The target is an arsenate reductase (glutaredoxin) from a Flavobacteriaceae bacterium. The site is a pair of helical stretches and the loops that follow them, and the binder is an antibody Fv.

Target sequence: MLIYHNPRCRKSREALDYLNQLNIDLSIILYLSNPLNKKNIIDLLSKLKIKAIDLVRKNELLWKSDYSKKILNEDEVISIIIDNPKLIERPVIEYKETAVIARPIEKLYDFLKNIKP

Starting heavy and light chains: VH: EVQLQESGPSLVKPSQTLSLTCSVTGDSVDRELWSWIRKFPGNKLEYMGYINLFGRTNYHPSLKSRISITRDTSKNQYYLQLNSVTTEDTATYYCASSFLDVWGAGTTVTVSS VL: DIVLTQSPATLSVTPGDSVSLSCRASQSIGESLHWYQQKSHESPRLLIKYVYDLESGIPSRFSGSGSGTDFTLSINSVETEDFGMYFCQQSEKGLRTFGGGTKLEIK

In silico complex, binder last:
């Protein structure tokens, strides 16, 4: 199981703490230090079953100032995410061909119950 | 909104089994991790253990030989069983949610003959 | 097994005083250190998660600092409702553990 983790984010810390108490095989991806490429983002969006705009933290100052007023296609949003990994909503939990954005934490609970790792 | 309430006896004799119930409302008992904690006379807290969403448990090493935490999803409850109690098990017992941010009101259990 | 040592055991103060409560871990726990308050006849109340993050509804006079093994809870200008027990708790490794507590009492 993979967690896309921001150690500065409380919700990301809570998800990691919770997962560590389940005795599961967990790998941590520090996506701010080791940025995701285009293939990684496309694969993640497919597992999440969302559009790129739904992965964006729309409350970020960068997004509000530079992008919120623009009409952007899918490829343009993906390119913005690649260039600005801080715009990625977190944490993201991935298991095999499925993933979830654990916000609120109850989404992680439901995800884990359905996949039974 | 999640709420927790402990229930059980207030008095247990030495060598008997202490059995407590935590009733959960606002969440499902098989959805997250649920804890038992106790506070001794003198205000010391001890984390006793948990049951996770998969029904797996983990216990304080000093309690492993005599503690059991179980659940009943149909009643939305989880339970503490502590075998072979002594006067040193006299404490206020709390149930708590996975991040220890939601606690029951606590139930005081005295172990005395 | 991670031991948390709180000091002092008791702190007697007058309302309006500023105080600092210490928590020391037996090994590094990063920032996985949380603070609780427990008043008489009440359940423990979470004050601060992950060293710095105040819970909703907690007054701004409470703050936390530290990392690794040494942590501090600070109360700027203690109010009468602040008297009670204070506990640190770690979630980095193994089962969660609590510190021995500090009693904050009126002088």
């Amino acid at each position: 199981m993979l967690i896309y983790h921001n150690p500065r984010c409380r919700k990301s810390r809570e998800a990691l703490d919770y997962l560590n108490q389940l005795n599961i095989d967990l790998s941590i991806i520090l996506y701010l230090s080791n940025p995701l490429n285009k293939k990684n983002i496309i694969d993640l969006l497919s597992k999440l079953k969302i559009k790129a705009i739904d992965l964006v933290r729309k409350n970020e100052l960068l997004w509000k100032s530079d992008y919120s007023k623009k009409i952007l296609n899918e490829d343009e949003v993906i390119s913005i995410i690649i260039d600005n990994p801080k715009l990625i909503e977190r944490p993201v939990i991935e298991y095999k061909e499925t993933a979830v954005i654990a916000r609120p934490i109850e989404k992680l609970y439901d995800f884990l119950k359905n996949i039974k790792p | 909104e999640v709420q927790l309430q402990e229930s059980g006896p207030s008095l247990v004799k030495p060598s008997q089994t202490l059995s407590l119930t935590c009733s959960v409302t606002g969440d499902s008992v098989d959805r997250e991790l649920w804890s038992w904690i106790r506070k001794f006379p003198g205000n010391k807290l001890e984390y006793m253990g948990y049951i996770n969403l998969f029904g797996r448990t983990n216990y304080h090493p000093s309690l492993k030989s005599r503690i059991s935490i179980t659940r009943d999803t149909s009643k939305n409850q989880y339970y503490l069983q502590l075998n072979s109690v002594t006067t040193e098990d006299t404490a206020t017992y709390y149930c708590a949610s996975s991040f220890l941010d939601v606690w029951g009101a606590g139930t005081t259990v005295t172990v005395s003959s | 097994d991670i031991v948390l040592t709180q000091s002092p055991a008791t702190l007697s103060v007058t309302p309006g005083d500023s105080v600092s409560l210490s928590c020391r871990a037996s090994q590094s726990i990063g920032e996985s250190l949380h603070w609780y308050q427990q008043k008489s006849h009440e359940s423990p109340r979470l004050l601060i998660k992950y060293v710095y993050d105040l819970e909703s509804g907690i007054p701004s006079r409470f703050s936390g600092s530290g990392s690794g093994t040494d942590f501090t809870l600070s109360i700027n200008s203690v109010e009468t409702e602040d008297f009670g027990m204070y506990f640190c708790q770690q979630s980095e490794k193994g089962l969660r553990t609590f510190g021995g507590g500090t009693k904050l009492e009126i002088k």

Numbering is sequential along each chain. Antibody residues are labelled heavy or light, and unlabelled residues belong to the target, whose helices here span Arg10 to Leu22 and Ile105 to Lys113. All structures and effects come from computation, not from experiment.

The first step mutates heavy Arg31 to Gly, heavy Leu53 to Arg and heavy Ser98 to Asp. The arginine pairs with Asp110 and lies against Glu106 and Tyr109, the leucine touches Tyr18, Leu22 and Leu112, and the serine meets Tyr18. Due to these mutations, the predicted interaction is severely undermined. No reliable pose emerges; losing a salt bridge while putting charge into a hydrophobic patch may be responsible.

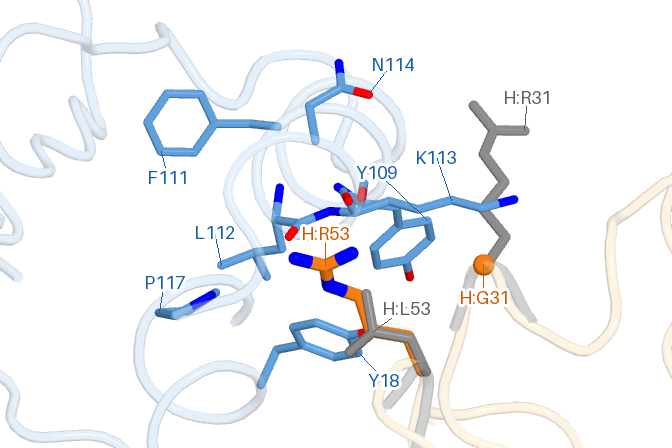
Heavy Leu53 to Arg and Arg31 to Gly, overlaid on the earlier pose near Tyr18, Tyr109 and Leu112, with old side chains gray, new ones orange and target residues blue. Each close-up shows one of several predicted models, with close polar atoms joined by dashes; a bond that most other predictions lack is treated as absent in the text.

Next come heavy Phe99 to Ser and light Asp53 to Tyr. The phenylalanine rests against Glu14, Tyr18 and Ile105, the aspartate against Arg10. It seems that this pair is very unfavorable to predicted binding. The complex cannot be placed with confidence, perhaps because serine leaves the ring's space empty.

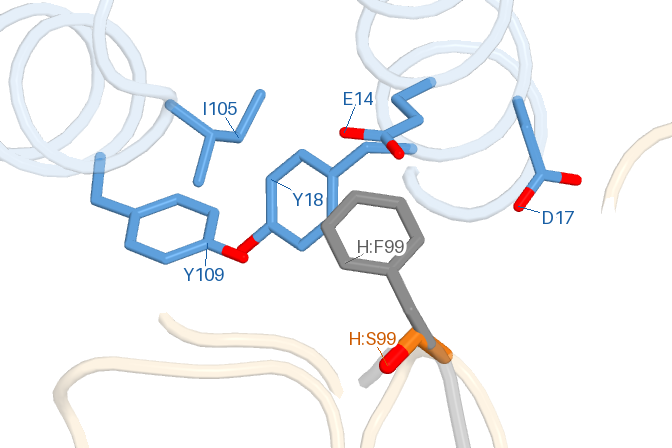
Heavy Phe99 to Ser near Glu14, Tyr18 and Ile105.

Heavy Leu53 to Phe, at the hydrophobic patch, is paired with light Tyr50 to Leu. That CDR-L2 tyrosine lies along Arg10, Arg13 and Glu14, hydrogen bonding to the backbone of Arg13 and Glu14. The pair is likely a major setback. The pose is uncertain, but a leucine side chain cannot supply those bonds.

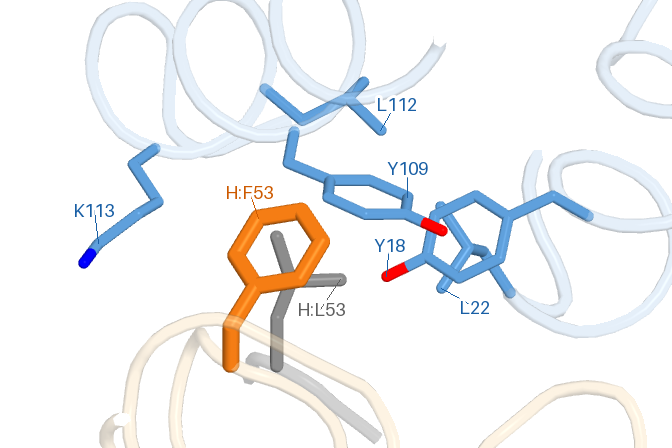
Heavy Leu53 to Phe near Tyr18, Leu22 and Leu112.

The following step combines heavy Arg31 to Lys, at the Asp110 salt bridge, light Tyr50 to Phe, beside Arg13 and Glu14, and light Leu54 to Met, which starts without steady contact. With the running best as the baseline, they sharply lower predicted affinity. No dependable pose results. Even conservative mutations remove chemistry, here a guanidinium and a hydroxyl, and either might matter.

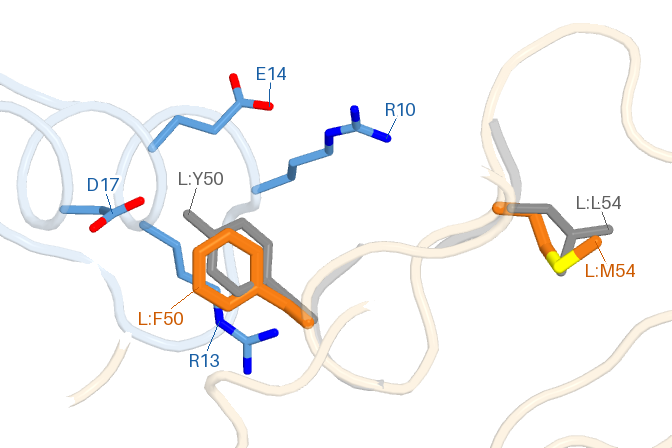
Light Tyr50 to Phe and Leu54 to Met, overlaid on the earlier pose near Arg10, Arg13 and Glu14.

Light Tyr50 to Asn, at the same backbone bonds, comes with light Ser91 to Ala, where the serine grazes Asp17. For this variant, modelled binding probably deteriorates greatly. Its placement is unresolved; asparagine is polar but may lack the tyrosine's reach and broad surface.

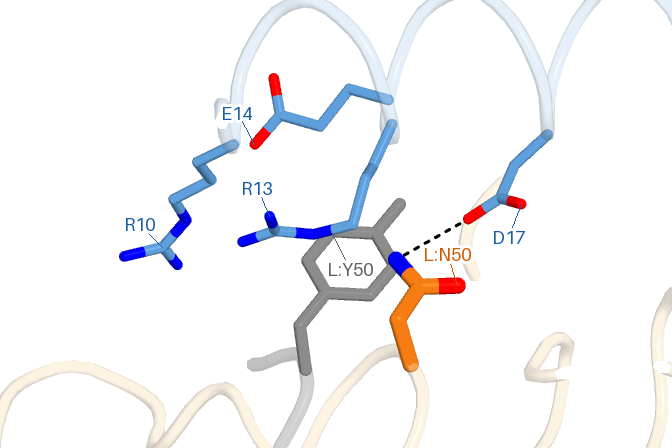
Light Tyr50 to Asn near Arg10, Arg13, Glu14 and Asp17.

Now the mutations are heavy Glu32 to Ile, heavy Asn52 to Asp and light Gly94 to Thr. The glutamate touches Tyr18 and Tyr109, the asparagine touches Leu22, and the glycine has no steady partner. Due to these mutations, the predicted interaction is reinforced, and this becomes the running best. The isoleucine keeps Tyr109, the aspartate keeps Leu22, and the threonine reaches Gln21. New hydrogen bonds join the heavy Leu33 backbone to Tyr18 and heavy Arg56 to the Leu22 backbone, although heavy Leu53 leaves Tyr18 and heavy Phe54 leaves Leu22. A nonpolar neighbor may suit Tyr109, but the credit cannot be divided.

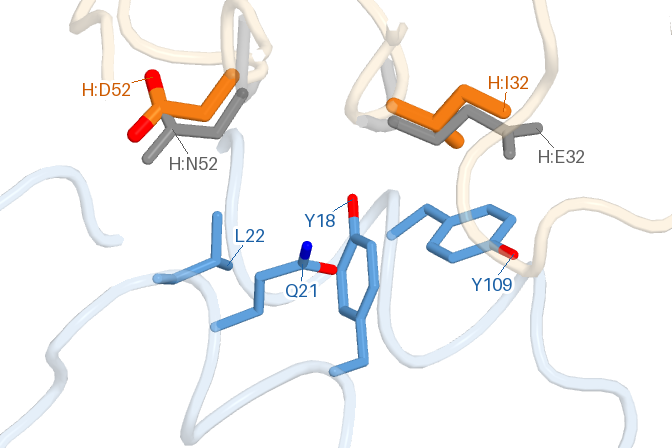
Heavy Glu32 to Ile and Asn52 to Asp near Tyr18, Leu22 and Tyr109.

On that design come heavy Arg31 to Lys, heavy Leu33 to His and heavy Tyr50 to Ser. The arginine pairs with Asp110, the leucine touches Tyr18 and Gln21, and the tyrosine bonds to the Gln21 backbone. It seems that the set is highly unfavorable to computed binding. No trustworthy pose is found, possibly because the fit around Gln21 is disturbed from both sides.

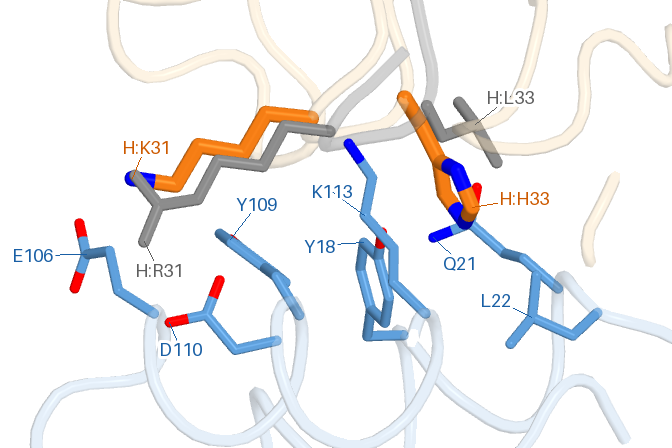
Heavy Arg31 to Lys and Leu33 to His near Tyr18, Gln21, Tyr109 and Asp110.

Heavy Arg56 to Lys alters the residue bonded to the Leu22 backbone, and light Ser32 to Lys alters one with no steady contact. The pair is likely an improvement and is carried forward. Heavy Lys56 loses touch with the target, while light Lys32 takes over the Asp17 salt bridge from light Arg96, and light Tyr50 gains a hydrogen bond to Asp17. Better pairing of this carboxylate is the plausible cause.

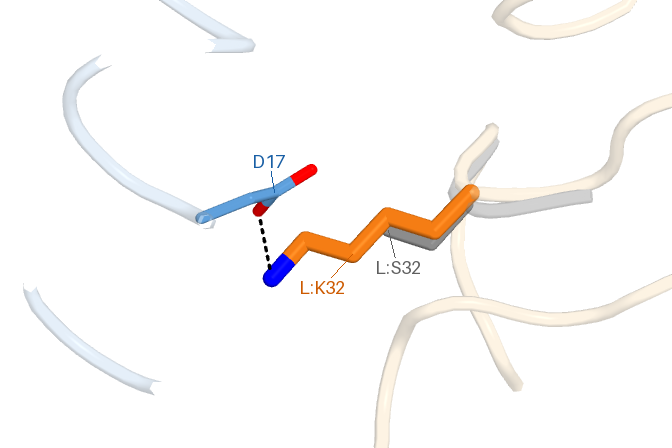
Light Ser32 to Lys beside Asp17.

Next are heavy Leu53 to Met, where the leucine touches Leu22 and Leu112, and heavy Ser98 to His, next to Tyr18. Against the running best, they keep predicted affinity near baseline and are not retained. Methionine spreads to Tyr18, Tyr109 and Lys113, and histidine bonds to Tyr109. However, heavy Leu33 loses its backbone bond and light Lys49 approaches the like-charged Arg10, so gains and losses may cancel.

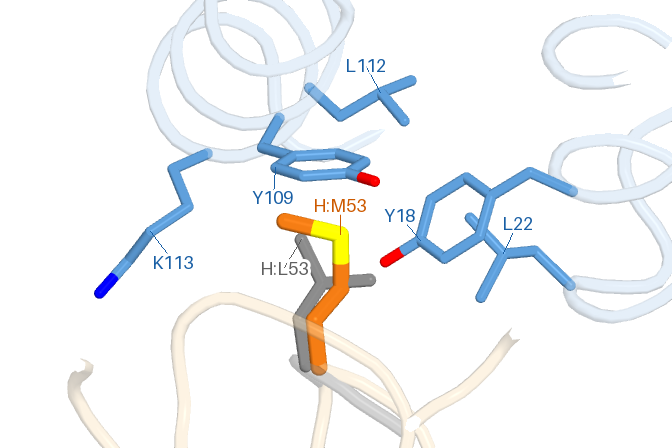
Heavy Leu53 to Met near Tyr18, Leu22, Tyr109, Leu112 and Lys113.

Heavy Phe99 to Tyr changes the ring against Glu14, Tyr18 and Ile105, while light Lys49 to Tyr changes a framework residue touching Arg10. For this variant, predicted binding probably deteriorates badly. There is no reliable pose to inspect, though the phenylalanine's niche may have no room for a hydroxyl.

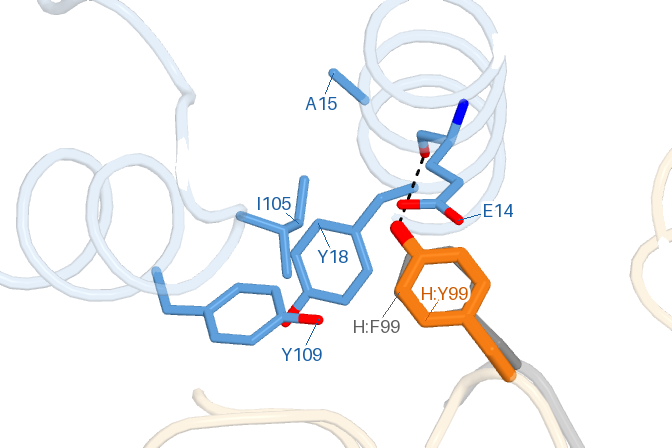
Heavy Phe99 to Tyr near Glu14, Tyr18 and Ile105.

The next step joins heavy Asp30 to Trp, light Asp53 to Leu and light Arg96 to His. The old residues respectively pair with Lys113, touch Arg10 and hydrogen bond to Gln21. Due to these mutations, the modelled interaction is heavily undermined. Leucine and histidine keep their contacts, but tryptophan only brushes Lys113, and heavy Phe99 slips off Ile105. Removing acids that face basic residues probably contributes.

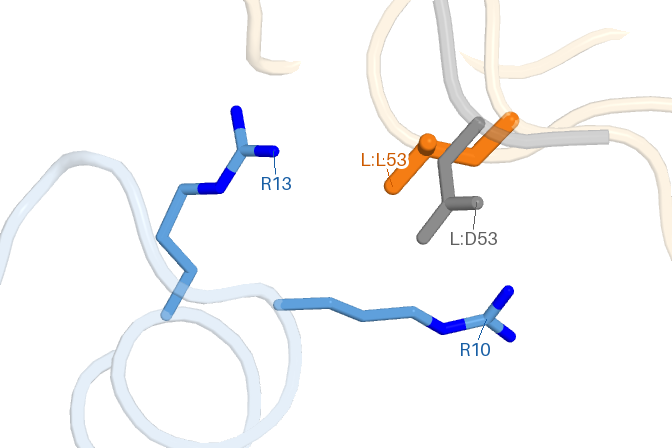
Light Asp53 to Leu near Arg10 and Arg13.

Light Thr94 to Val and light Arg96 to Asn both involve CDR-L3 residues bonded to Gln21, the threonine through its backbone. It seems that the pair is unfavorable to predicted binding. Valine still touches Gln21, asparagine hardly reaches it, and their hydrogen bonds vanish, which likely explains the decline.

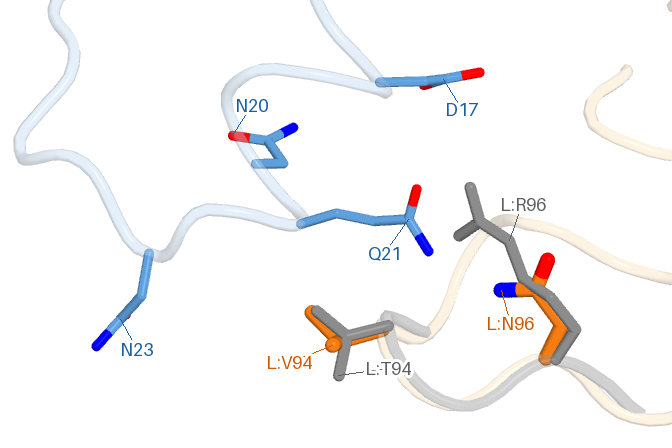
Light Thr94 to Val and Arg96 to Asn near Asp17, Asn20 and Gln21.

Heavy Leu33 to Pro comes with light Glu31 to Gln and light Tyr50 to Phe. The leucine's backbone bonds to Tyr18, the glutamate pairs with Arg13, and the tyrosine bonds to Arg13, Glu14 and Asp17. The combination is likely a severe setback. All those links disappear, as does the light Lys32 salt bridge. Each mutation strips something a link presumably needs: a backbone NH, a charge or a hydroxyl.

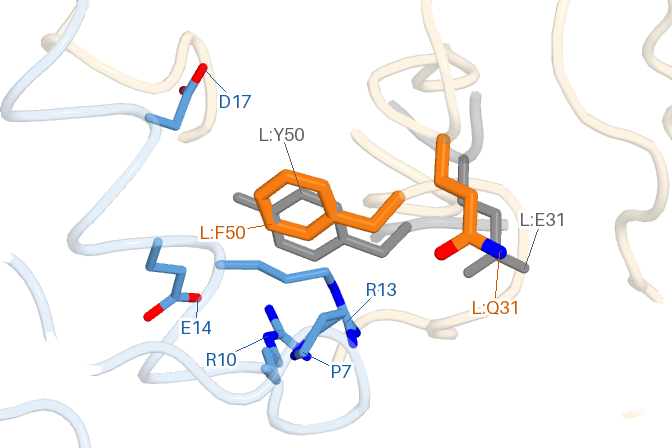
Light Tyr50 to Phe and Glu31 to Gln near Pro7, Arg13, Glu14 and Asp17.

Heavy Ser98 to Asp, beside Tyr18, is then combined with light Tyr50 to Phe, along Arg10 to Asp17. Relative to the running best, they greatly lower computed affinity. Aspartate gains a bond to Tyr109, and phenylalanine still lies on Arg13, Glu14 and Asp17, but without hydrogen bonds. The missing hydroxyl is a strong suspect, though the new charge could also hurt.

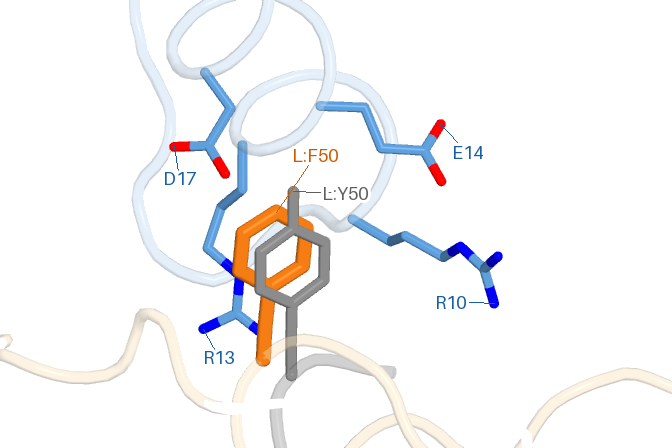
Light Tyr50 to Phe near Arg10, Arg13, Glu14 and Asp17.

Next come heavy Arg31 to Phe, heavy Leu33 to Gly and heavy Phe99 to Tyr, at residues that meet Asp110, Gln21 and Ile105 respectively. For this variant, modelled binding probably deteriorates steeply. No convincing pose forms, consistent with losing a salt bridge and disturbing the nonpolar side chains around Tyr18.

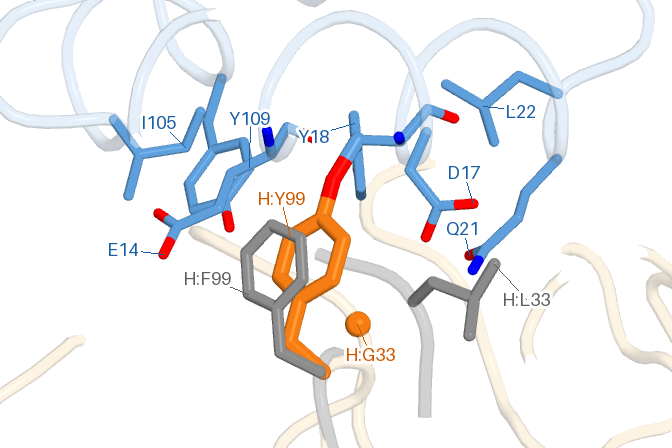
Heavy Phe99 to Tyr and Leu33 to Gly near Tyr18, Gln21 and Ile105.

Heavy Asp52 to Thr, beside Leu22, accompanies light Tyr50 to Thr and light Ser91 to Leu, where the tyrosine bonds to Asp17 and the serine skims it. Due to these mutations, the predicted interaction is undermined. Light Thr50 makes no steady contact, probably being too short, and light Glu31 and Lys32 lose their salt bridges, while light Arg96 regains Asp17. The contacts do not explain why this decline is milder than with other replacements of the tyrosine.

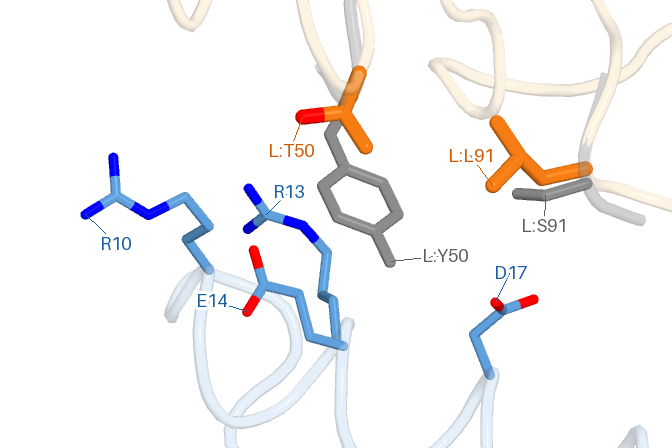
Light Tyr50 to Thr and Ser91 to Leu near Arg13, Glu14 and Asp17.

Heavy Phe54 to Trp changes a CDR-H2 ring touching only Pro117, and light Thr94 to Pro changes a neighbor of Gln21. It seems that the pair is favorable to predicted binding, and it becomes the running best. Tryptophan covers Leu22, Ile24, Leu112 and Pro117 and hydrogen bonds to the backbone of Leu112 and Ile115, while proline preserves the threonine's contacts. The larger ring, with its NH donor, probably fills this hydrophobic corner better, although it is not tested alone.

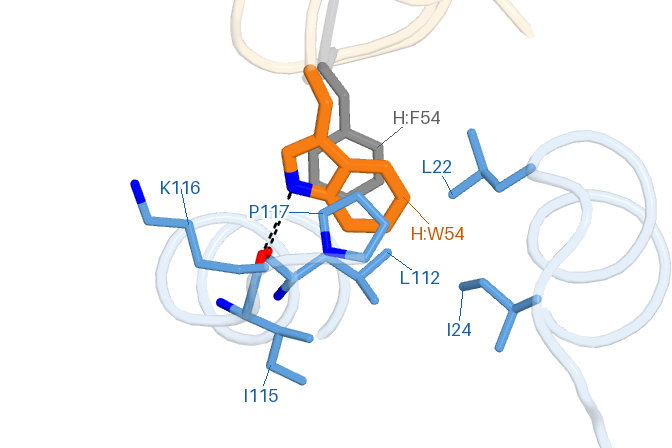
Heavy Phe54 to Trp near Leu22, Ile24, Leu112, Ile115 and Pro117.

Light Leu95 to Ile, at a position without steady contact, is paired with light Arg96 to Tyr, where the arginine touches and bonds to Gln21. The pair is likely a wash and is not kept. Isoleucine stays clear and tyrosine reproduces the Gln21 contacts, suggesting that reach and hydrogen bonding matter more here than charge.

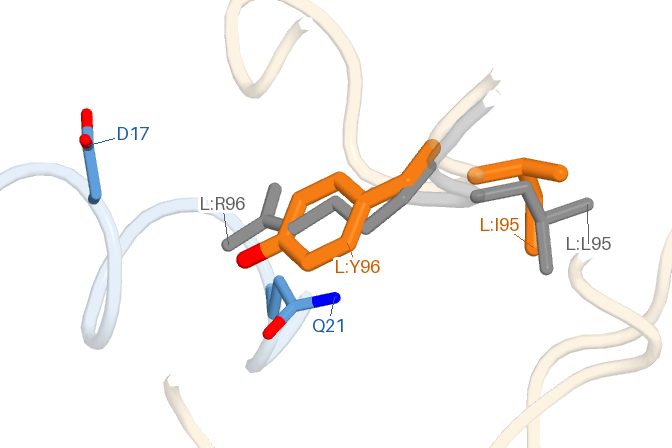
Light Arg96 to Tyr and Leu95 to Ile near Asp17 and Gln21.

The best design overall carries heavy Glu32 to Ile, Asn52 to Asp, Phe54 to Trp and Arg56 to Lys, with light Ser32 to Lys and Gly94 to Pro. It has a confidently modelled interface and is predicted to bind far better than the start.

Final heavy and light chains: VH: EVQLQESGPSLVKPSQTLSLTCSVTGDSVDRILWSWIRKFPGNKLEYMGYIDLWGKTNYHPSLKSRISITRDTSKNQYYLQLNSVTTEDTATYYCASSFLDVWGAGTTVTVSS VL: DIVLTQSPATLSVTPGDSVSLSCRASQSIGEKLHWYQQKSHESPRLLIKYVYDLESGIPSRFSGSGSGTDFTLSINSVETEDFGMYFCQQSEKPLRTFGGGTKLEIK

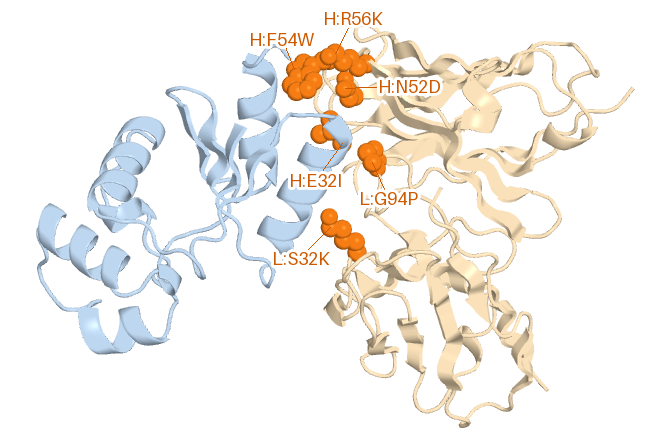
The final complex, with the target pale blue, the binder pale orange and side chains that differ from the start as orange spheres.

The predictions favor a hydrogen-bonding aromatic at each end of the site: light Tyr50 along Arg10 to Asp17, and heavy Trp54 among Leu22, Ile24, Leu112 and Pro117. Between them, they favor nonpolar heavy Ile32, Leu33, Leu53 and Phe99 against Tyr109, Tyr18, Leu112 and Ile105. Gln21 is best served by hydrogen bonds from heavy Tyr50, the light Pro94 backbone and a long side chain at light 96. Charges should be matched, with light Glu55 at Arg10, light Glu31 at Arg13, light Lys32 at Asp17, heavy Arg31 at Asp110 and heavy Asp30 at Lys113. Although mutations always come in groups, the predictions argue against replacing light Tyr50 or heavy Arg31, Leu33 or Phe99, even conservatively, and against adding charge beside Tyr18 or giving up the bonds to Gln21.